# Fitting an antibody to a charged, helical face of a Streptomyces monooxygenase

A surface rich in glutamate, aspartate, arginine and lysine poses an awkward problem: its charges are comfortable in water, and a binder that covers them must offer something in return. The mostly helical site studied here, on an antibiotic biosynthesis monooxygenase from Streptomyces, mixed such residues with a few nonpolar ones. All structures and binding outcomes below came from computation, not measurement.

Target sequence: MVFTSVRTEGDGGYGETAGRLEELVKDVPGFLGMDSARTPGGLGITVGYFRDEDAIKEWRSDMEHRAAQKRGREEWYESYTLHIAKVERSHGFRK

Starting antibody Fv: VH: QVQLVQSGAEVKKPGSSVKVSCKASGGISKRDIISWVRQAPGQGLEWMGGILLLFGSTNYAQKFQGRVTITADESTSTAYMELSSLRSEDTAVYYCARYTRSQPGKHFWGQGTLVTVSS VL: DIQMTQSPSSLSASVGDRVTITCRASQSVLKRLNWYQQKPGKAPKLLIYAAKYLQSGVPSRFSGSGSGTDFTLTISSLQPEDFATYYCQQLLEFPYTFGQGTKVEIK

This is the structural model for those sequences.
Amino acid sequence: MVFTSVRTEGDGGYGETAGRLEELVKDVPGFLGMDSARTPGGLGITVGYFRDEDAIKEWRSDMEHRAAQKRGREEWYESYTLHIAKVERSHGFRK
Amino acid sequence: QVQLVQSGAEVKKPGSSVKVSCKASGGISKRDIISWVRQAPGQGLEWMGGILLLFGSTNYAQKFQGRVTITADESTSTAYMELSSLRSEDTAVYYCARYTRSQPGKHFWGQGTLVTVSS
Amino acid sequence: DIQMTQSPSSLSASVGDRVTITCRASQSVLKRLNWYQQKPGKAPKLLIYAAKYLQSGVPSRFSGSGSGTDFTLTISSLQPEDFATYYCQQLLEFPYTFGQGTKVEIK
Repeated sequence: MVFTSVRTEGDGGYGETAGRLEELVKDVPGFLGMDSARTPGGLGITVGYFRDEDAIKEWRSDMEHRAAQKRGREEWYESYTLHIAKVERSHGFRK
Repeated sequence: QVQLVQSGAEVKKPGSSVKVSCKASGGISKRDIISWVRQAPGQGLEWMGGILLLFGSTNYAQKFQGRVTITADESTSTAYMELSSLRSEDTAVYYCARYTRSQPGKHFWGQGTLVTVSS
Repeated sequence: DIQMTQSPSSLSASVGDRVTITCRASQSVLKRLNWYQQKPGKAPKLLIYAAKYLQSGVPSRFSGSGSGTDFTLTISSLQPEDFATYYCQQLLEFPYTFGQGTKVEIK
């Protein structure tokens, strides 16, 4: 799952809610991890890694996640996109 | 053991409101979802709405949207369901139920509260 | 909303019979499905959670199977205390809808 967003000005409780959601996603069966970055200009990208589409469906169906999405449309985001993609290949390097 | 204890039976007139309480004894988690389910005489189970304690977030079935309000007091581990503009077809037993997605086997029901709406 | 359809709506059976009740969801509910038993005047009693796990204190003659859209509750050898109404409920996403119920009666 790739979530790309542009934040509105002001916090509106975003930081607290984002932290809560990060705690909750760890309980989702098949969640593998996440990476997130946000610029000072409000552009943010969050990549959630899930074992399969069932794990993604578990997360998307979560009541807290849905409540946060609604609040985000009303208070936190100017815009966002969500992409669900399958990893066909993976390669890493660590120095 | 977790138990859900509901407030007692009520008799109400059409157009009035009822507020039913549901107290969870034993530990209750902020990740719990408290649902309200009703059953009219001779009918099946009908999900009305629920509250996630972590955010106080609520969701209501479309049929009850605008008439039902679900709240919770975390300090007393008590949830409330208020149904307004009562009609005779709202006569039912009202149940609270606790569910936690990370522990799906810990799903408990209150004893039920009969609400009778009659003139 | 996810619609849950039980089959049959009622059945008549004898003690010792094998009973099968099915529940179909209008879209996948993964394994987030519960089965309940309800006797008149009492709250529903949880039998099976997460499609297949037996709740503590429930006799082993009860079993659940399925995932996605098609689920089955089986009673391997019906006992006198098993005459009741049975419900399925999906718990994947709000509203947590119920099936319409299956009444199991004495033949």

Binder residues carry HC (heavy chain) or LC (light chain), and unprefixed residues belong to the target. Numbering is sequential along each chain.

## Round 1: HC L54F and LC L30V

HC L54, in CDR-H2, lay against R20 and E64, while LC L30, in CDR-L1, touched D54, K57 and E58. I'd call HC L54F with LC L30V a big predicted winner, and it became the running best.

The phenylalanine covered E16, T17 and R20, the valine kept D54 and K57, and HC R31 gained a salt bridge to E23. A flat ring may suit the carbon-rich parts of those helix side chains, though neither substitution was tested alone.

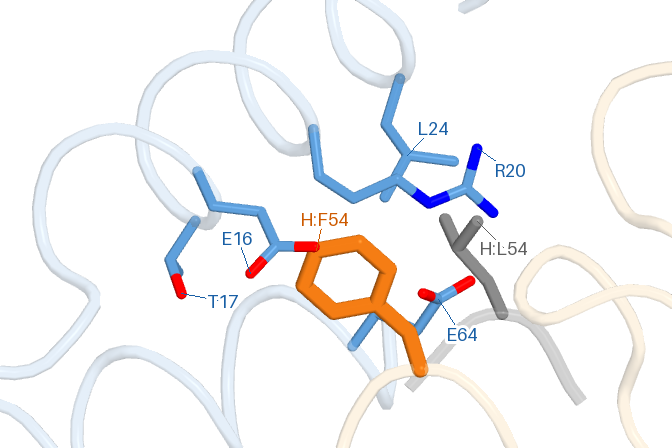
HC L54F near E16, T17, R20 and E64, with the old side chain gray, the new one orange and target residues blue. Only one of the repeated predictions is pictured each time, with dashes for its possible hydrogen bonds; the text goes by what most predictions agree on, which may be fewer bonds.

## Round 2: HC F55Y and LC V30L

HC F55, in CDR-H2, rested on T17, E64, A67 and A68, and LC V30 on D54 and K57. Checked in silico, HC F55Y with LC V30L looked like a severe downgrade.

The tyrosine hydrogen-bonded to the E64 backbone but lost A68, and the leucine reached E58. HC R31 lost its bridge to E23. The alanine-lined patch may accommodate a hydroxyl poorly.

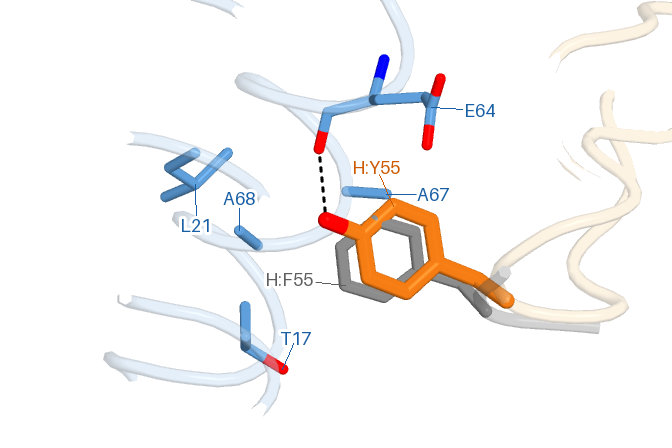
HC F55Y beside T17, E64, A67 and A68.

## Round 3: HC F55N and LC F94V

HC F55N replaced the same ring, and LC F94V shortened a CDR-L3 residue that leaned on M63. Per the model, the pair probably lowered affinity.

The binder shifted, the asparagine found no lasting partner, and the valine only grazed M63 and R66. Both substitutions removed nonpolar surface, a plausible cause of the loss.

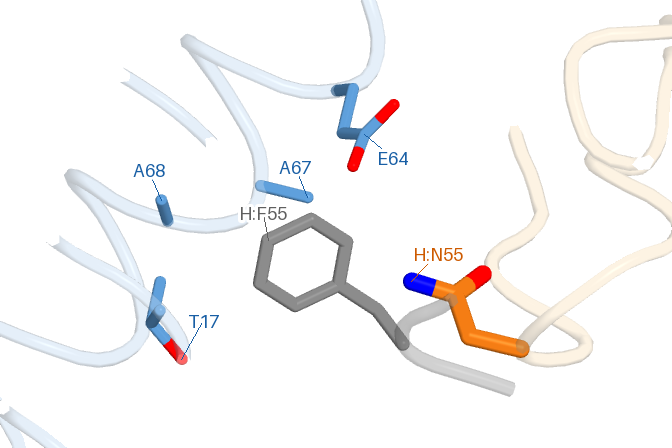
HC F55N with T17, E64, A67 and A68.

## Round 4: HC F55Y and HC S102N

HC F55Y again altered the ring over T17 and the alanines, now alongside HC S102N in CDR-H3, where serine brushed D27. Bearing these substitutions, the binder was predicted to bind less strongly.

In a shifted pose, the tyrosine met R20 and hydrogen-bonded to E23, while the asparagine touched D27. The new hydrogen bond apparently could not make up for leaving the original patch.

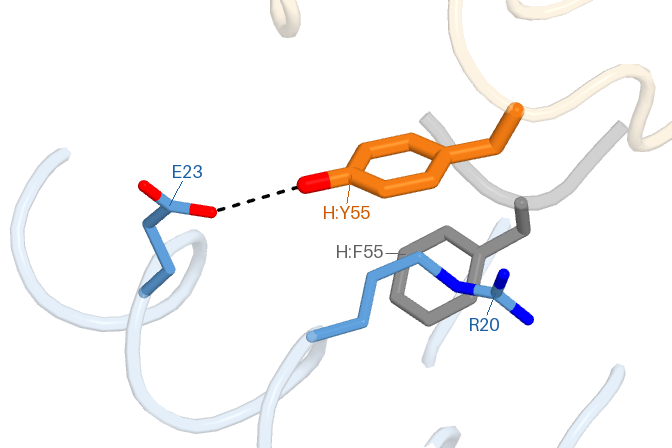
HC F55Y near R20 and E23, with the old binder laid onto the new pose.

## Round 5: HC R101K and LC L92Y

HC R101, in CDR-H3, bridged to D62 and contacted both the side chain and backbone of L24. LC L92, in CDR-L3, touched E58 and S61. Our model suggested that HC R101K with LC L92Y greatly hindered recognition.

No reliable binding arrangement emerged. Lysine keeps the charge but lacks arginine's broad hydrogen-bonding group; alternatively, the tyrosine may have been too bulky.

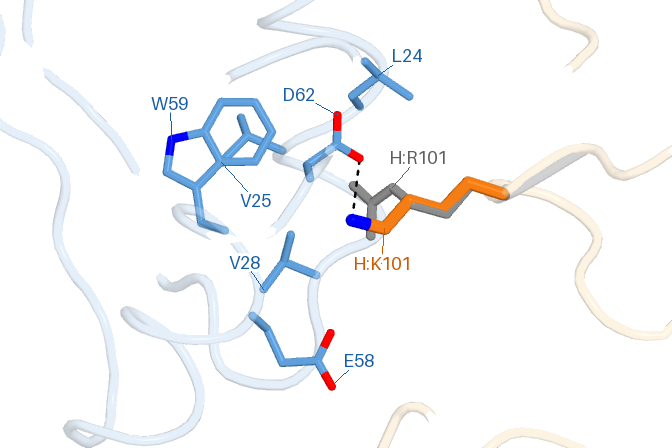
HC R101K among L24, E58, W59 and D62.

## Round 6: HC T100R and LC F94M

HC T100, in CDR-H3, had no persistent target contact, and LC F94 lay on M63. The predicted consequence of HC T100R with LC F94M was a gain, making this the running best.

The methionine kept M63, and the new arginine likewise found no steady partner, so their own contacts did not explain the gain. Nearby, HC R101 traded its bond to the L24 backbone for bonds to S61 and the E58 backbone. A repositioned loop, or extra positive charge near an acidic surface, may have helped.

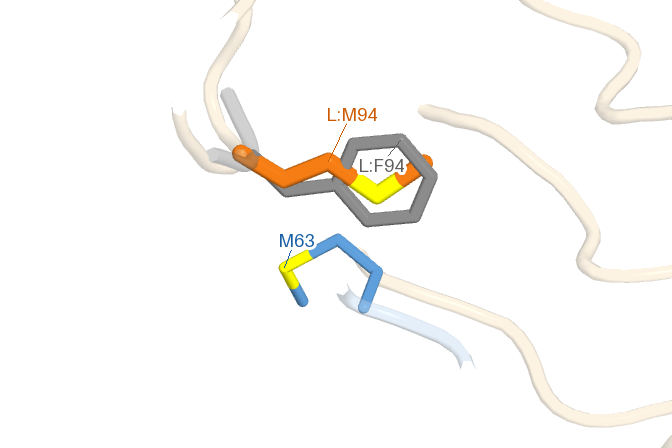
LC F94M next to M63.

## Round 7: HC S57Q and LC R32F

HC S57, in CDR-H2, skimmed A67, while LC R32, in CDR-L1, formed a salt bridge with E58. I'd call HC S57Q with LC R32F a heavy predicted loser.

The complex could not be modelled with confidence. Phenylalanine cannot pair with a carboxylate, which suggests a cause, although the glutamine may have contributed.

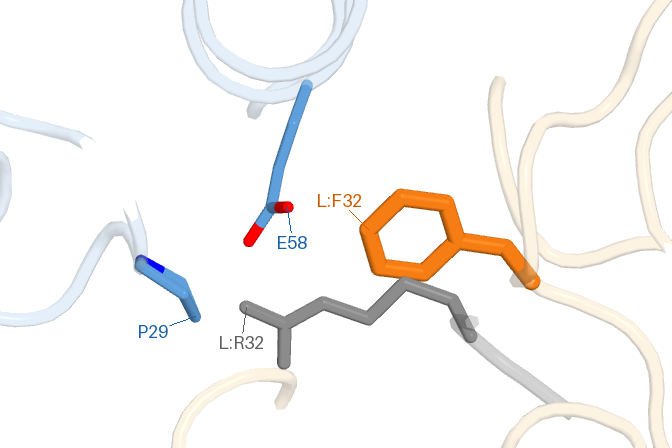
LC R32F beside P29 and E58.

## Round 8: HC S102I and LC V30L

HC S102 now rested on D27, and LC V30 on D54, K57 and E58. Checked in silico, HC S102I with LC V30L looked like a wash and was not kept.

The leucine matched the valine's contacts, and the isoleucine added E23 and L24. However, HC R101 lost its hydrogen bonds to S61 and the E58 backbone while regaining the one to L24, so gains and losses may have cancelled.

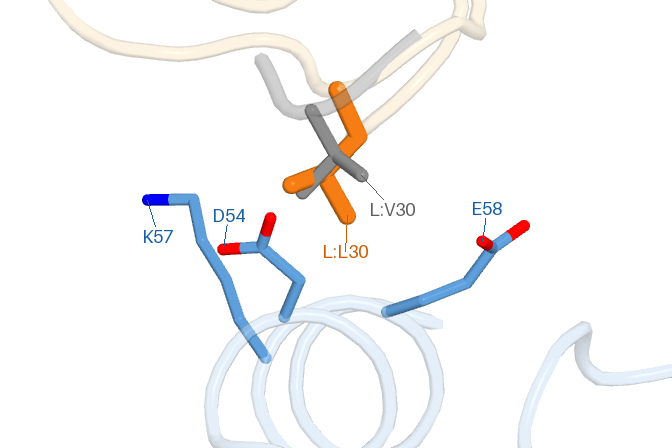
LC V30L against D54, K57 and E58.

## Round 9: HC F54D and LC S28W

HC F54 covered E16, T17 and R20, and LC S28, in CDR-L1, touched K57. Per the model, HC F54D with LC S28W probably weakened binding.

The binder moved, and the tryptophan hydrogen-bonded to D54. The aspartate ended up near E23, so lost ring packing and repulsion between like charges were both plausible costs.

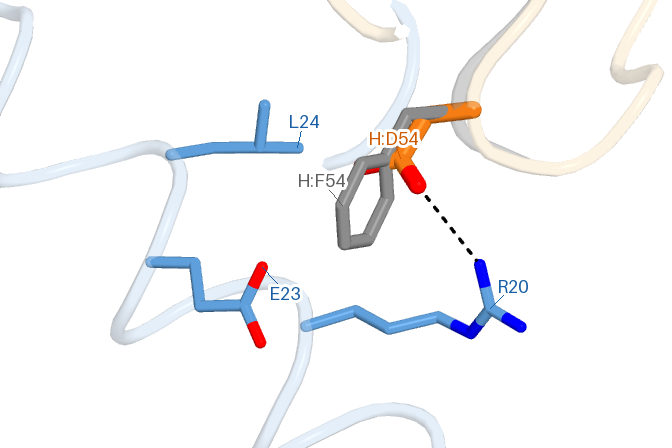
HC F54D near R20, E23 and L24, with the old binder superimposed on the new pose.

## Round 10: LC V30L and LC M94F

LC V30 sat against D54, K57 and E58, and LC M94 against M63. With LC V30L and LC M94F restoring the starting residues, the binder was predicted to bind about as strongly, and the running best stood.

Both residues kept the same partners. These positions seemed to tolerate either hydrophobic option, hinting that the earlier gains owed more to the heavy chain.

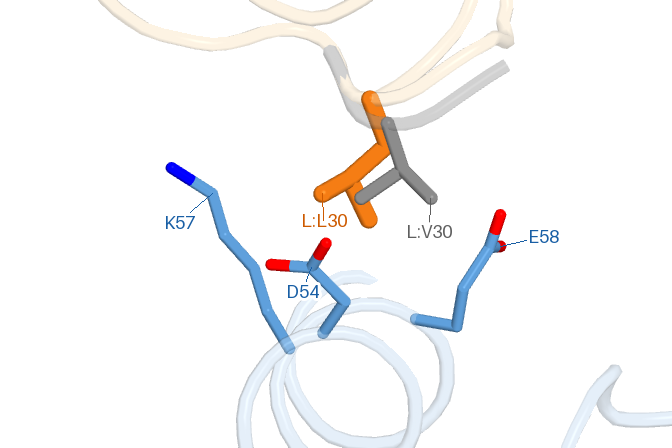
LC V30L alongside D54, K57 and E58.

## Round 11: HC R101Y and LC V30E

HC R101 bridged to E58 and D62 and hydrogen-bonded to S61, while LC V30 lay by D54, K57 and E58. Our model suggested that HC R101Y with LC V30E badly impaired recognition.

No credible pose remained. Removing a cation and adding an anion beside the same acidic stretch could each have hurt.

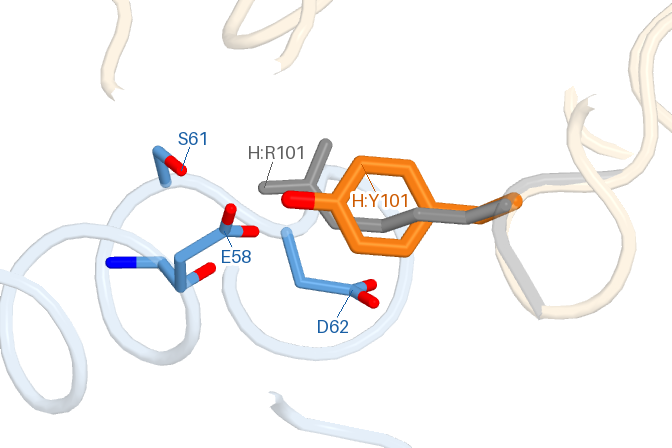
HC R101Y near E58, S61 and D62, with the variant laid onto the earlier design's pose.

## Round 12: HC R101L and LC S28Y

HC R101L replaced the arginine holding E58, S61 and D62, and LC S28Y the serine touching K57. The computed consequence for complex formation was a large loss.

The tyrosine packed against D54 and hydrogen-bonded to it, but the leucine held nothing consistently. A peripheral bond was probably poor compensation for the arginine's polar network.

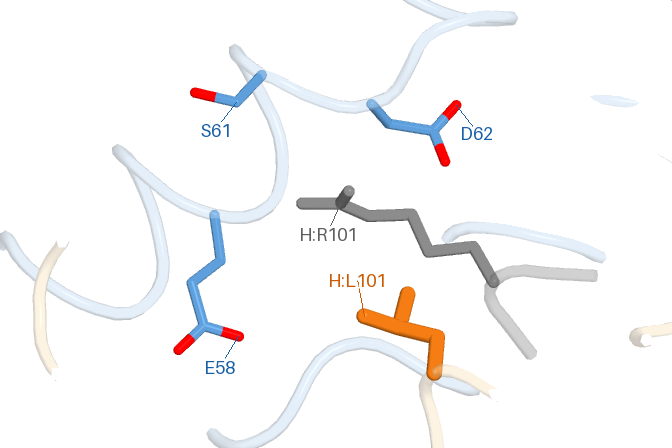
HC R101L with E58, S61 and D62.

## Round 13: HC S102R and LC K31E

HC S102 touched D27, and LC K31, in CDR-L1, lay just within reach of E58. I'd call HC S102R with LC K31E a predicted loser.

The arginine lay on L24 and D27 without forming a salt bridge, the glutamate had no stable contact, and HC R31 lost R20 and E23. That disturbance, or negative charge near E58, could account for the decline.

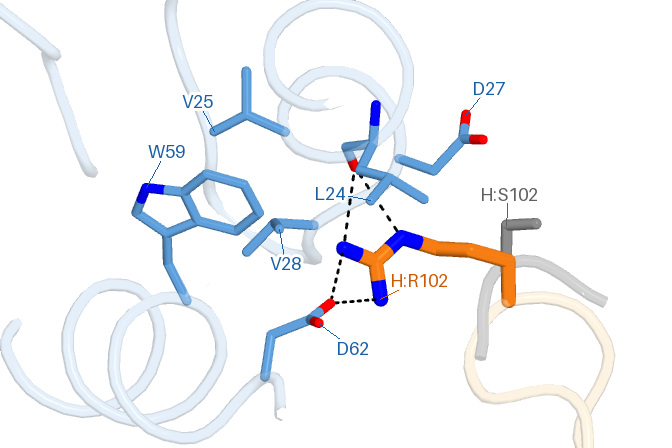
HC S102R near L24, D27 and D62.

## Round 14: HC R31Q and HC R101D

HC R31, in CDR-H1, bridged to E23 and lay against R20 despite their like charges. HC R101 paired with E58 and D62. Checked in silico, HC R31Q with HC R101D looked like a major downgrade.

The binder had no dependable placement. Neither replacement could preserve those salt bridges, and the aspartate would probably have been repelled by the acids.

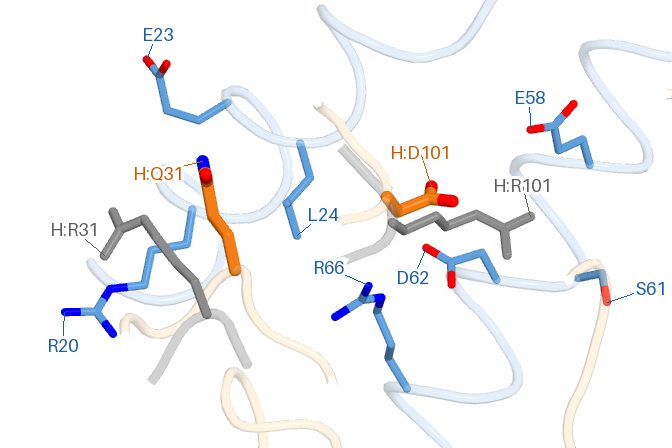
HC R101D and HC R31Q with R20, E23, E58, S61 and D62.

## Round 15: HC F54W and LC M94I

HC F54 spanned E16, T17 and R20, and LC M94 contacted M63. Per the model, HC F54W with LC M94I probably cut affinity sharply.

The isoleucine retained M63, but the tryptophan left E16 and T17, lying on R20 and L24 instead. The larger ring may have fitted poorly, though a cost from the branched isoleucine could not be excluded.

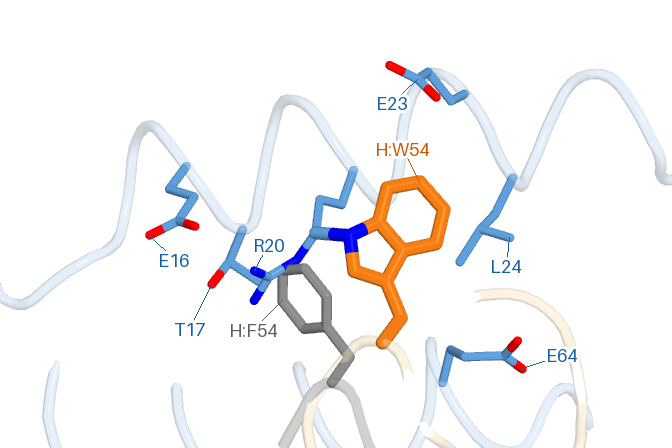
HC F54W among E16, T17, R20 and L24.

## Round 16: HC R101G and LC L92Q

HC R101 engaged E58, S61 and D62. LC L92 packed against K57 and S61, its backbone also bonding to S61. Bearing HC R101G and LC L92Q, the binder was predicted to bind far less strongly.

No convincing complex was found. Glycine removed the charged side chain and may have loosened the loop, while glutamine made a nonpolar contact polar.

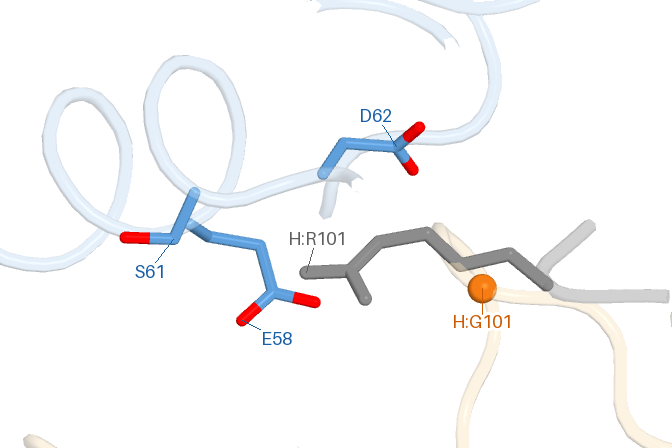
HC R101G beside E58, S61 and D62.

## What this target wants from a binder

The best design came from round 6 and carried HC L54F, HC T100R, LC L30V and LC F94M. It was predicted to bind far better than the start, with moderate confidence in the modelled interface.

Final design: VH: QVQLVQSGAEVKKPGSSVKVSCKASGGISKRDIISWVRQAPGQGLEWMGGILLFFGSTNYAQKFQGRVTITADESTSTAYMELSSLRSEDTAVYYCARYRRSQPGKHFWGQGTLVTVSS VL: DIQMTQSPSSLSASVGDRVTITCRASQSVVKRLNWYQQKPGKAPKLLIYAAKYLQSGVPSRFSGSGSGTDFTLTISSLQPEDFATYYCQQLLEMPYTFGQGTKVEIK

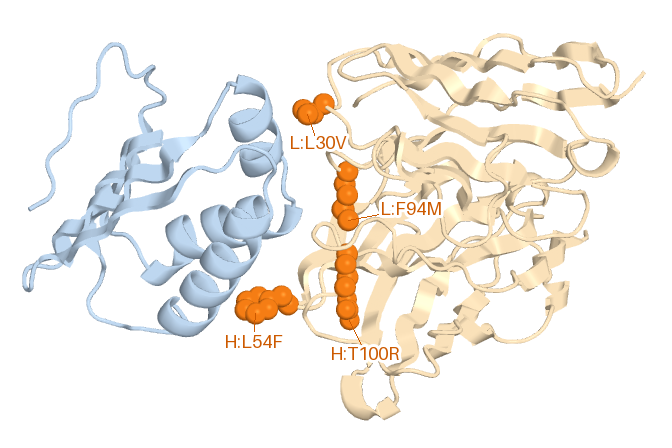
The whole final complex, with the target pale blue, the binder pale orange and side chains that differ from the start as orange spheres.

The predictions favored arginines facing the target's acids: HC R101 at E58 and D62, LC R32 at E58, and HC R31 at E23. Every variant lacking HC R101 fared far worse, even with lysine, although each carried a second substitution. LC E93 supplied the opposite pairing, with R66.

They also favored phenylalanine at HC 54, over E16, T17 and R20, and at HC 55, over T17, E64 and the alanines. Nonpolar side chains suited HC 52 and LC 94 at M63, and LC 92 at K57 and S61. Valine or leucine served at LC 30, and methionine or phenylalanine at LC 94.

The modelled results argued against removing the bridging arginines, placing acids near E23 or E58, and making the CDR-H2 rings larger or more polar. Extra hydrogen bonds at the edge did not rescue designs that gave up those central contacts.